Shaping a nanobody against an RRM domain of ELAV-like protein 1

A tyrosine on a strand of the target offers a binder both an aromatic ring to lean on and a backbone to hydrogen-bond with. Beside it lie an arginine and a largely hydrophobic helical surface. The target is an RNA recognition motif (RRM) of human ELAV-like protein 1, and the binder is a nanobody. All structures and all effects of mutation here are computed, not measured.

Target: WCIFIYNLGQDADEGILWQMFGPFGAVTNVKVIRDFNTNKCKGFGFVTMTNYEEAAMAIASLNGYRLGDKILQVSFKTN

Starting nanobody: EVQLVESGGGVVQPGGSLRLSCVASRIDFSSHFMAWYRQTPGNQRDWLATINTKGRTGYADSVKGRFTVSRDNAKNTVYLQMNSLRPEDTALYYCRDLKDLYWGQGTLVTVSS

Predicted structure:
Amino acid sequence: WCIFIYNLGQDADEGILWQMFGPFGAVTNVKVIRDFNTNKCKGFGFVTMTNYEEAAMAIASLNGYRLGDKILQVSFKTN
Amino acid sequence: EVQLVESGGGVVQPGGSLRLSCVASRIDFSSHFMAWYRQTPGNQRDWLATINTKGRTGYADSVKGRFTVSRDNAKNTVYLQMNSLRPEDTALYYCRDLKDLYWGQGTLVTVSS
Repeated sequence: WCIFIYNLGQDADEGILWQMFGPFGAVTNVKVIRDFNTNKCKGFGFVTMTNYEEAAMAIASLNGYRLGDKILQVSFKTN
Repeated sequence: EVQLVESGGGVVQPGGSLRLSCVASRIDFSSHFMAWYRQTPGNQRDWLATINTKGRTGYADSVKGRFTVSRDNAKNTVYLQMNSLRPEDTALYYCRDLKDLYWGQGTLVTVSS
């Protein structure tokens, strides 16, 4: 189950995604999307979880959570 | 001003236990995810555990089963119970606020015979 995270700060890394999603269950992959030239986060990333109910709980808990100066938007990735 | 103050570090023998505390001030603590990290000289800070606002917890594989993170929102405190300590657990231990992204100053844990 792929989760989309929007409104990450420019200094976000994969570590913060592991650390915030870990409490909800089994995370298999994380990815922060970066600008090629600056290597800074473009404001979004992805988290993959194996269990639907754990992923839904993560979304419910993290959507609207303030991380630094930004409020996260967290949802299932659309097809 | 927001401050995170760790305590409870010290010297302990292998196989021993310690309980670390981190007291937060001037934040709405109950709405913050809290985490523990550790650092050895010359290395980056390693994530150990996170506790969310509802008390759900996640752990790094290296400490799973030995360390337990907990919180007491009435005291603005997050704890790290460390059991079955090993010499490789020797490090400076930090708490972190995963909302405002503050770090504490650290508390030293030394595990040696």

Numbering is sequential along each chain, with no antibody scheme. The nanobody's CDR3 runs along the target's Tyr65, Arg66, Leu67 and Gly68, while its CDR2 meets Pro23 and Phe24. Framework residues Tyr37 and Trp47 rest on the target's Gln19. Each round mutates the reference, meaning the best design so far.

In round 1, the H32N variant is predicted to bind the target far worse. The binder's His32, in CDR1, only grazes the target's Tyr65, yet with asparagine there the complex has no reliable model. So light a contact does not explain the loss; the histidine may help shape its loop.

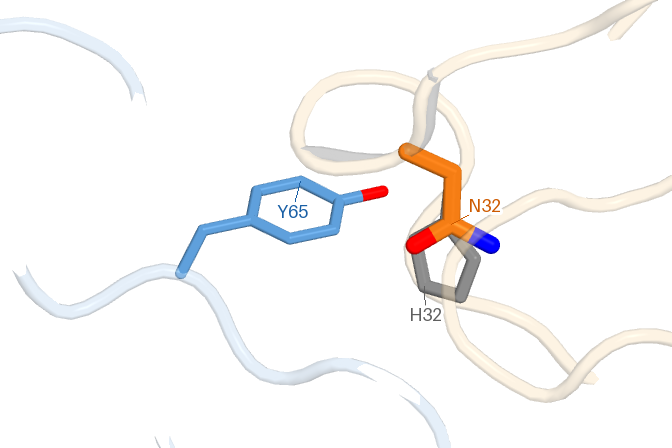
H32N near the target's Tyr65, overlaid on the earlier pose, with the old side chain gray, the new orange and target residues blue. Throughout, dashed lines are the polar contacts of just the one model drawn; the description keeps to bonds found in a majority of the models.

In round 2 the binder is altered by L101T, and its predicted grip loosens greatly. Leu101 in CDR3 lies against the target's Leu67 and Gly68. Threonine is shorter, partly polar and branched near the backbone, probably a poor match for this greasy spot. No convincing pose remains.

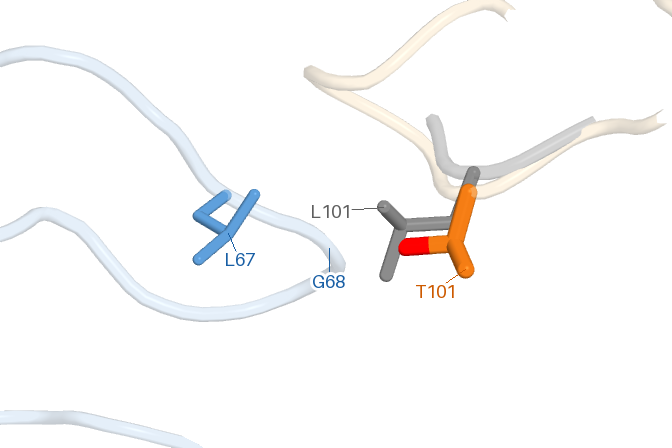
L101T overlaid on the earlier pose, with the target's Leu67 and Gly68.

If the binder undergoes F33V, as in round 3, the complex is expected to form far less readily. Phe33 in CDR1 nestles among the target's Met20, Phe24, Leu62 and Tyr65, and makes a backbone hydrogen bond to Tyr65. The variant cannot be placed reliably. Valine is hydrophobic too, but probably too short to span this cluster.

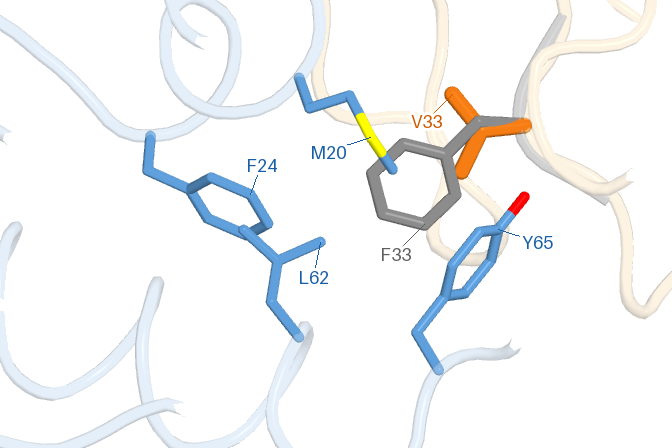
F33V overlaid on the earlier pose, with the target's Met20, Phe24, Leu62 and Tyr65.

In the T50L/R56V variant of round 4, the modelled hold on the target is much weaker. In CDR2, Thr50 hydrogen-bonds to the backbone of the target's Gln19 and Arg56 to that of Pro23, and both also pack against the helical surface. Neither new side chain can form such bonds, which may explain why the pose becomes uncertain, but the two effects cannot be separated.

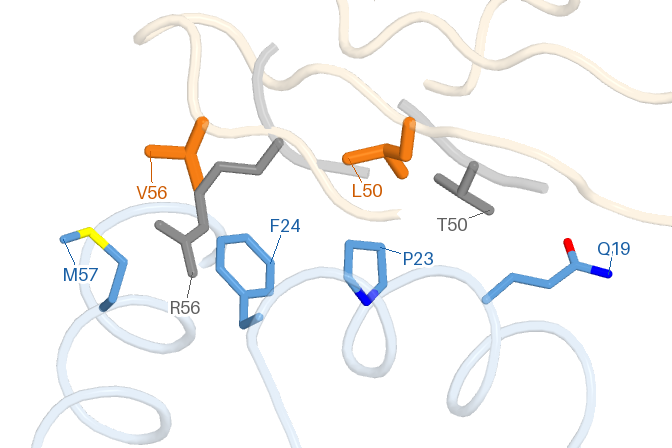
T50L/R56V with the target's Gln19, Pro23, Phe24 and Met57.

If you make D100Y, in round 5, predicted binding goes down sharply. Asp100 in CDR3 forms a salt bridge with the target's Arg66. Tyrosine removes the negative charge and adds bulk, and no dependable pose is found. The charge pairing therefore seems important.

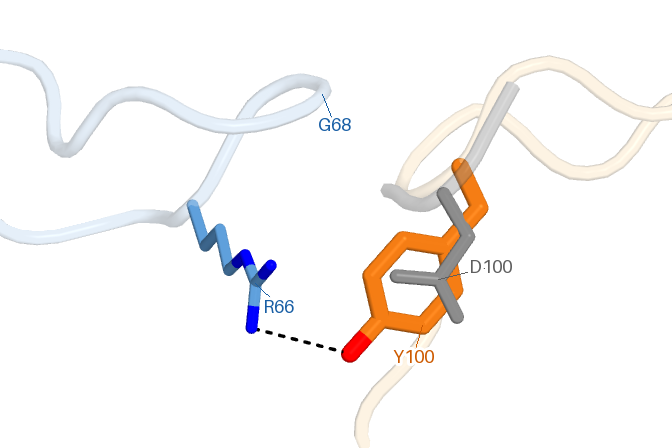
D100Y with the target's Arg66 and Gly68.

If H32K/F33L goes ahead in round 6, the reference stays much the better binder by prediction. The binder exchanges the histidine beside the target's Tyr65 for a positive lysine, and the ring in the hydrophobic cluster for a smaller leucine. No clear pose emerges. Both positions have proved sensitive alone, so either mutation could be responsible.

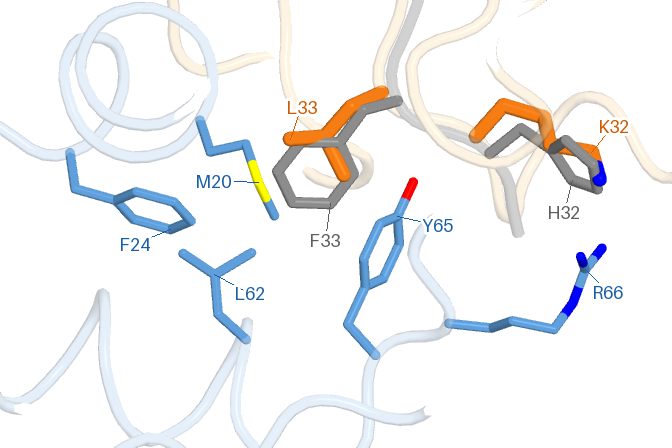
H32K/F33L with the target's Met20, Phe24, Leu62, Tyr65 and Arg66.

In round 7, the K99A variant is predicted to bind better. Lys99 in CDR3 lies against the target's Tyr65 and Arg66, and its backbone bonds to that of Gly68. Alanine keeps the Tyr65 contact and the backbone bond but no longer touches Arg66. Removing a positive charge beside that arginine plausibly relieves repulsion. K99A is carried into the reference.

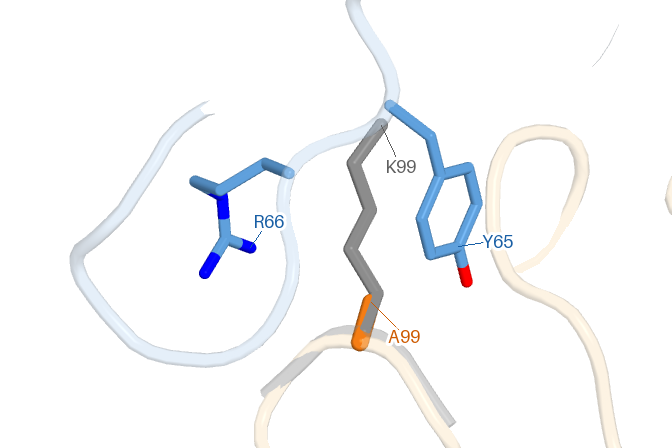
K99A with the target's Tyr65 and Arg66.

Round 8 alters the binder by F33G/L98Y, and its computed grip becomes far looser, with no settled pose. Glycine removes the ring from the hydrophobic cluster. Tyrosine adds bulk at Leu98 in CDR3, which makes a backbone hydrogen bond to the target's Tyr65. Losing Phe33 might suffice, so this says little about tyrosine itself.

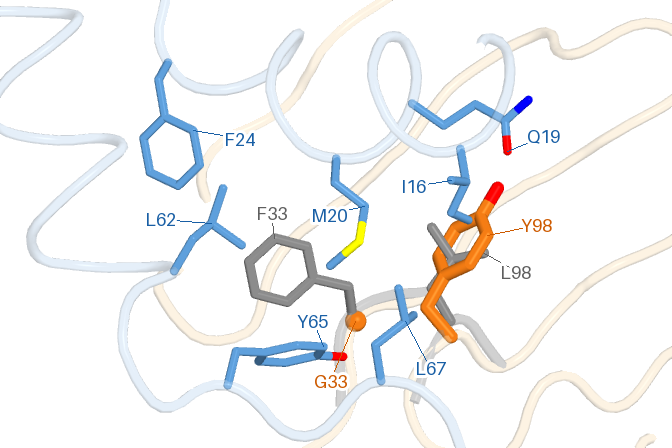
F33G/L98Y overlaid on the earlier pose, with target residues including Met20, Phe24, Leu62 and Tyr65.

If the binder undergoes S31Y/L98F, in round 9, the complex is expected to form much less readily. Ser31 in CDR1 only brushes the target's Tyr65, while Leu98 supplies its backbone bond. With rings at both positions, the complex cannot be modelled with confidence. Crowding is plausible, though neither ring is tested alone.

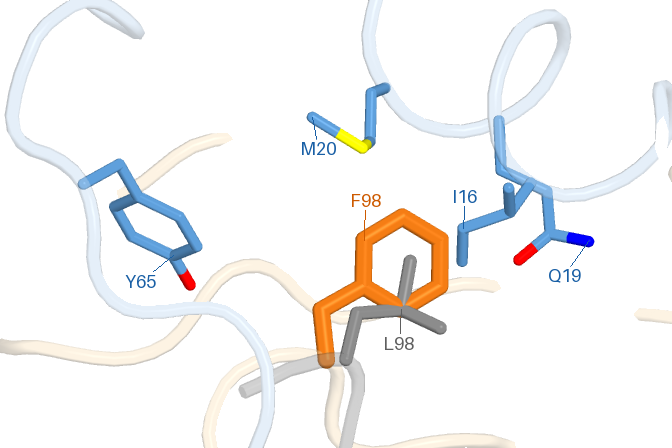
L98F with the target's Ile16, Gln19, Met20 and Tyr65.

In the F33W/R56G variant of round 10, the predicted hold is far weaker, and the pose is unresolved. Tryptophan may be too large for the space Phe33 fills. Glycine strips away the binder's Arg56 side chain, which in this reference lies across the target's Phe24 and Met57. Either could do the damage.

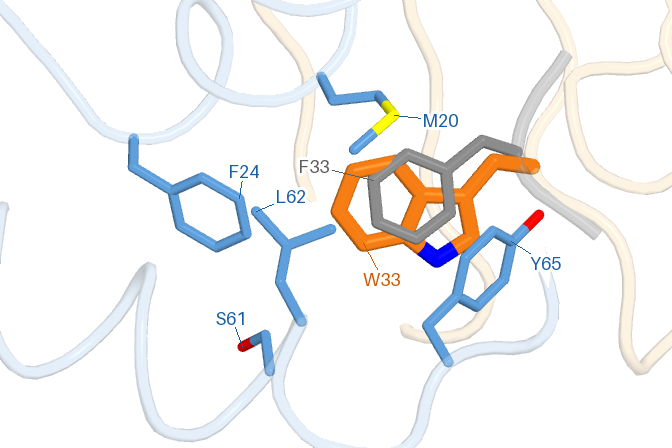
F33W with the target's Met20, Phe24, Ser61, Leu62 and Tyr65.

If you make N52S, in round 11, predicted binding goes up. Asn52 in CDR2 touches the target's Phe24 only lightly, and so does serine, so the contacts do not account for the gain. A smaller side chain may simply sit more easily beside the ring. N52S joins K99A in the reference.

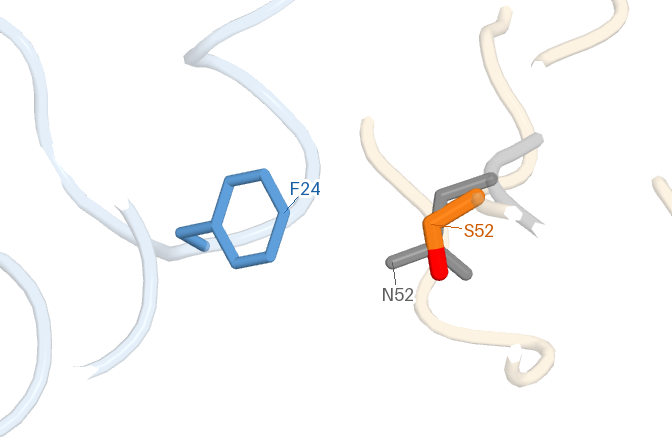
N52S with the target's Phe24.

If R56V/G58I goes ahead in round 12, the reference is expected to remain by far the better binder. The binder's Arg56 stretches over the target's Pro23, Phe24 and Met57, a reach valine lacks. Gly58, also in CDR2, skims Gly22 and Pro23, where isoleucine may find little room. No trustworthy pose results, and the blame cannot be divided.

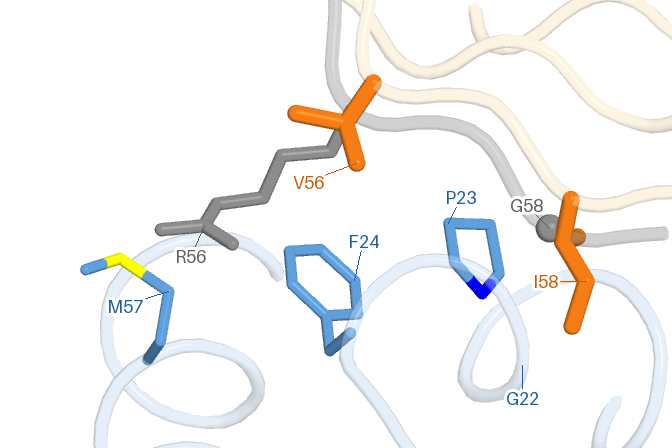
R56V/G58I with the target's Gly22, Pro23, Phe24 and Met57.

In round 13, the H32T/L101G variant is predicted to bind worse. The binder's Thr32 still grazes the target's Tyr65, but loses histidine's faint touch on Arg66. Gly101 gives up the packing on Leu67, and Ala99 loses its packing on Tyr65, suggesting a loosened CDR3. The decline is milder than with H32N or L101T on the starting design, so side-chain size cannot be the whole story.

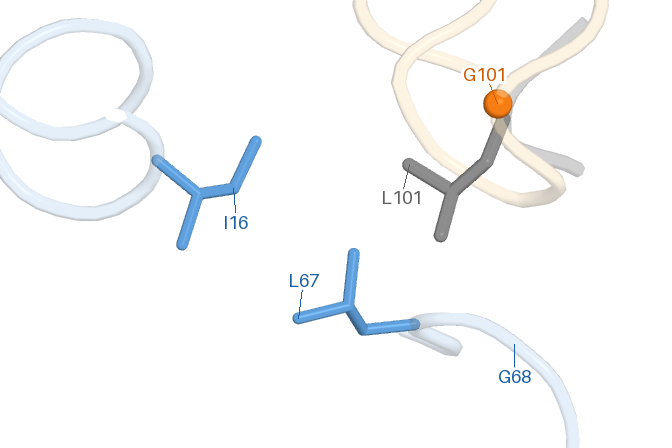
L101G with the target's Ile16, Leu67 and Gly68.

In round 14 the binder is altered by T57I/L98M, and its modelled grip tightens. Ile57 in CDR2 skims the target's Gly22 and Pro23, just as threonine does. Met98 keeps the backbone bond to Tyr65 and packs against Met20, a contact Leu98 has at the start but lacks in this reference. Methionine's flexibility may help it reach, but the gain belongs to the pair. Both are carried forward.

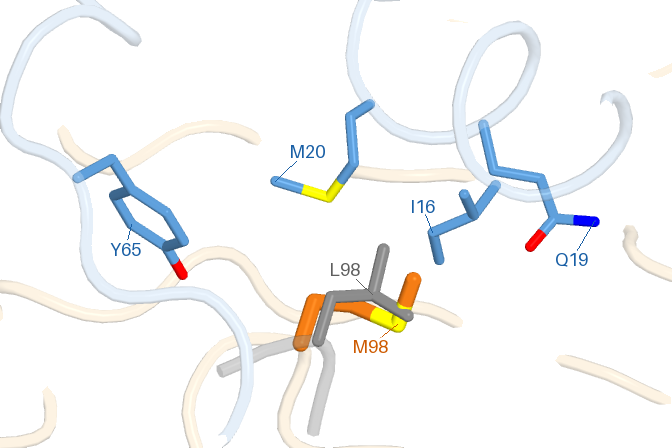
L98M with the target's Ile16, Gln19, Met20 and Tyr65.

If the binder undergoes L101F, in round 15, the complex is expected to form about as readily. Leu101 here rests on the target's Gly68, whereas phenylalanine also reaches Ile16 and Leu67. Meanwhile the binder's Ala99 loses a backbone hydrogen bond to Tyr65, which may offset the wider packing. The reference is unchanged.

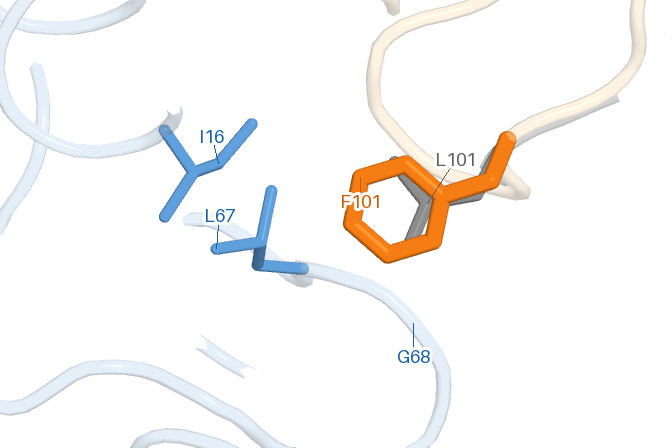
L101F with the target's Ile16, Leu67 and Gly68.

In the K54D/L101F variant of round 16, the predicted hold is stronger. Phe101 makes the same trade, gaining the target's Ile16 and Leu67 while Ala99 loses its bond to Tyr65. Because L101F alone is neutral, the comparison points to K54D, at least alongside Phe101. Neither lysine nor aspartate at this CDR2 position touches the target steadily, so contacts offer no explanation; the charge reversal may act at a distance. Both mutations are kept.

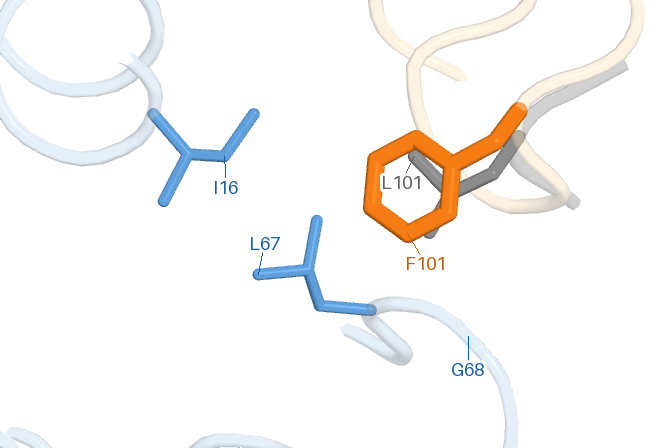
L101F in the K54D/L101F variant, with the target's Ile16, Leu67 and Gly68.

The best design overall carries N52S/K54D/T57I/L98M/K99A/L101F. It is predicted to bind far better than the start, with a confidently modelled interface.

Final nanobody: EVQLVESGGGVVQPGGSLRLSCVASRIDFSSHFMAWYRQTPGNQRDWLATISTDGRIGYADSVKGRFTVSRDNAKNTVYLQMNSLRPEDTALYYCRDMADFYWGQGTLVTVSS

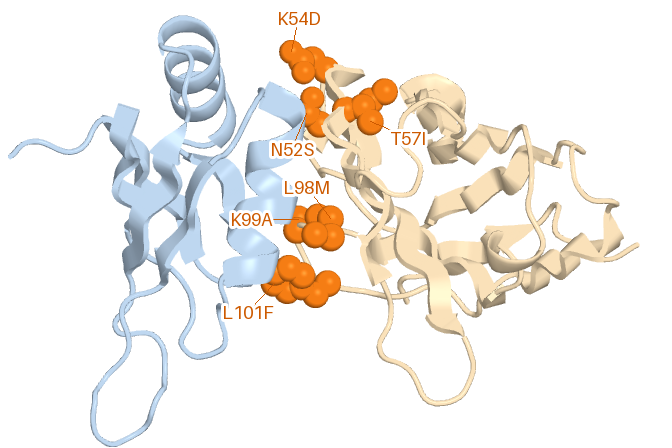
The final complex, target pale blue and binder pale orange, with side chains that differ from the start as orange spheres.

What does this target want? The predictions favor phenylalanine at binder position 33, filling the cluster of Met20, Phe24, Leu62 and Tyr65. Along the target's strand they favor CDR3 backbone bonds to Tyr65 and Gly68, a small uncharged residue at 99, and aspartate at 100 facing Arg66. Position 101 suits leucine or phenylalanine, and 98 accepts methionine against Met20, a gain seen together with Ile57.

On the helical side, the favored binder keeps Tyr37, Trp47 and Thr50 around the target's Gln19, a small serine at 52 against Phe24, and the long Arg56 across Pro23, Phe24 and Met57. Aspartate is preferred to lysine at 54.

The predictions argue against shrinking the binder's Phe33, replacing His32, giving up the salt bridge, or placing threonine at 101 or lysine next to the target's Arg66. Rings at 98 and short side chains at 56 also look risky, though they appear only alongside other mutations.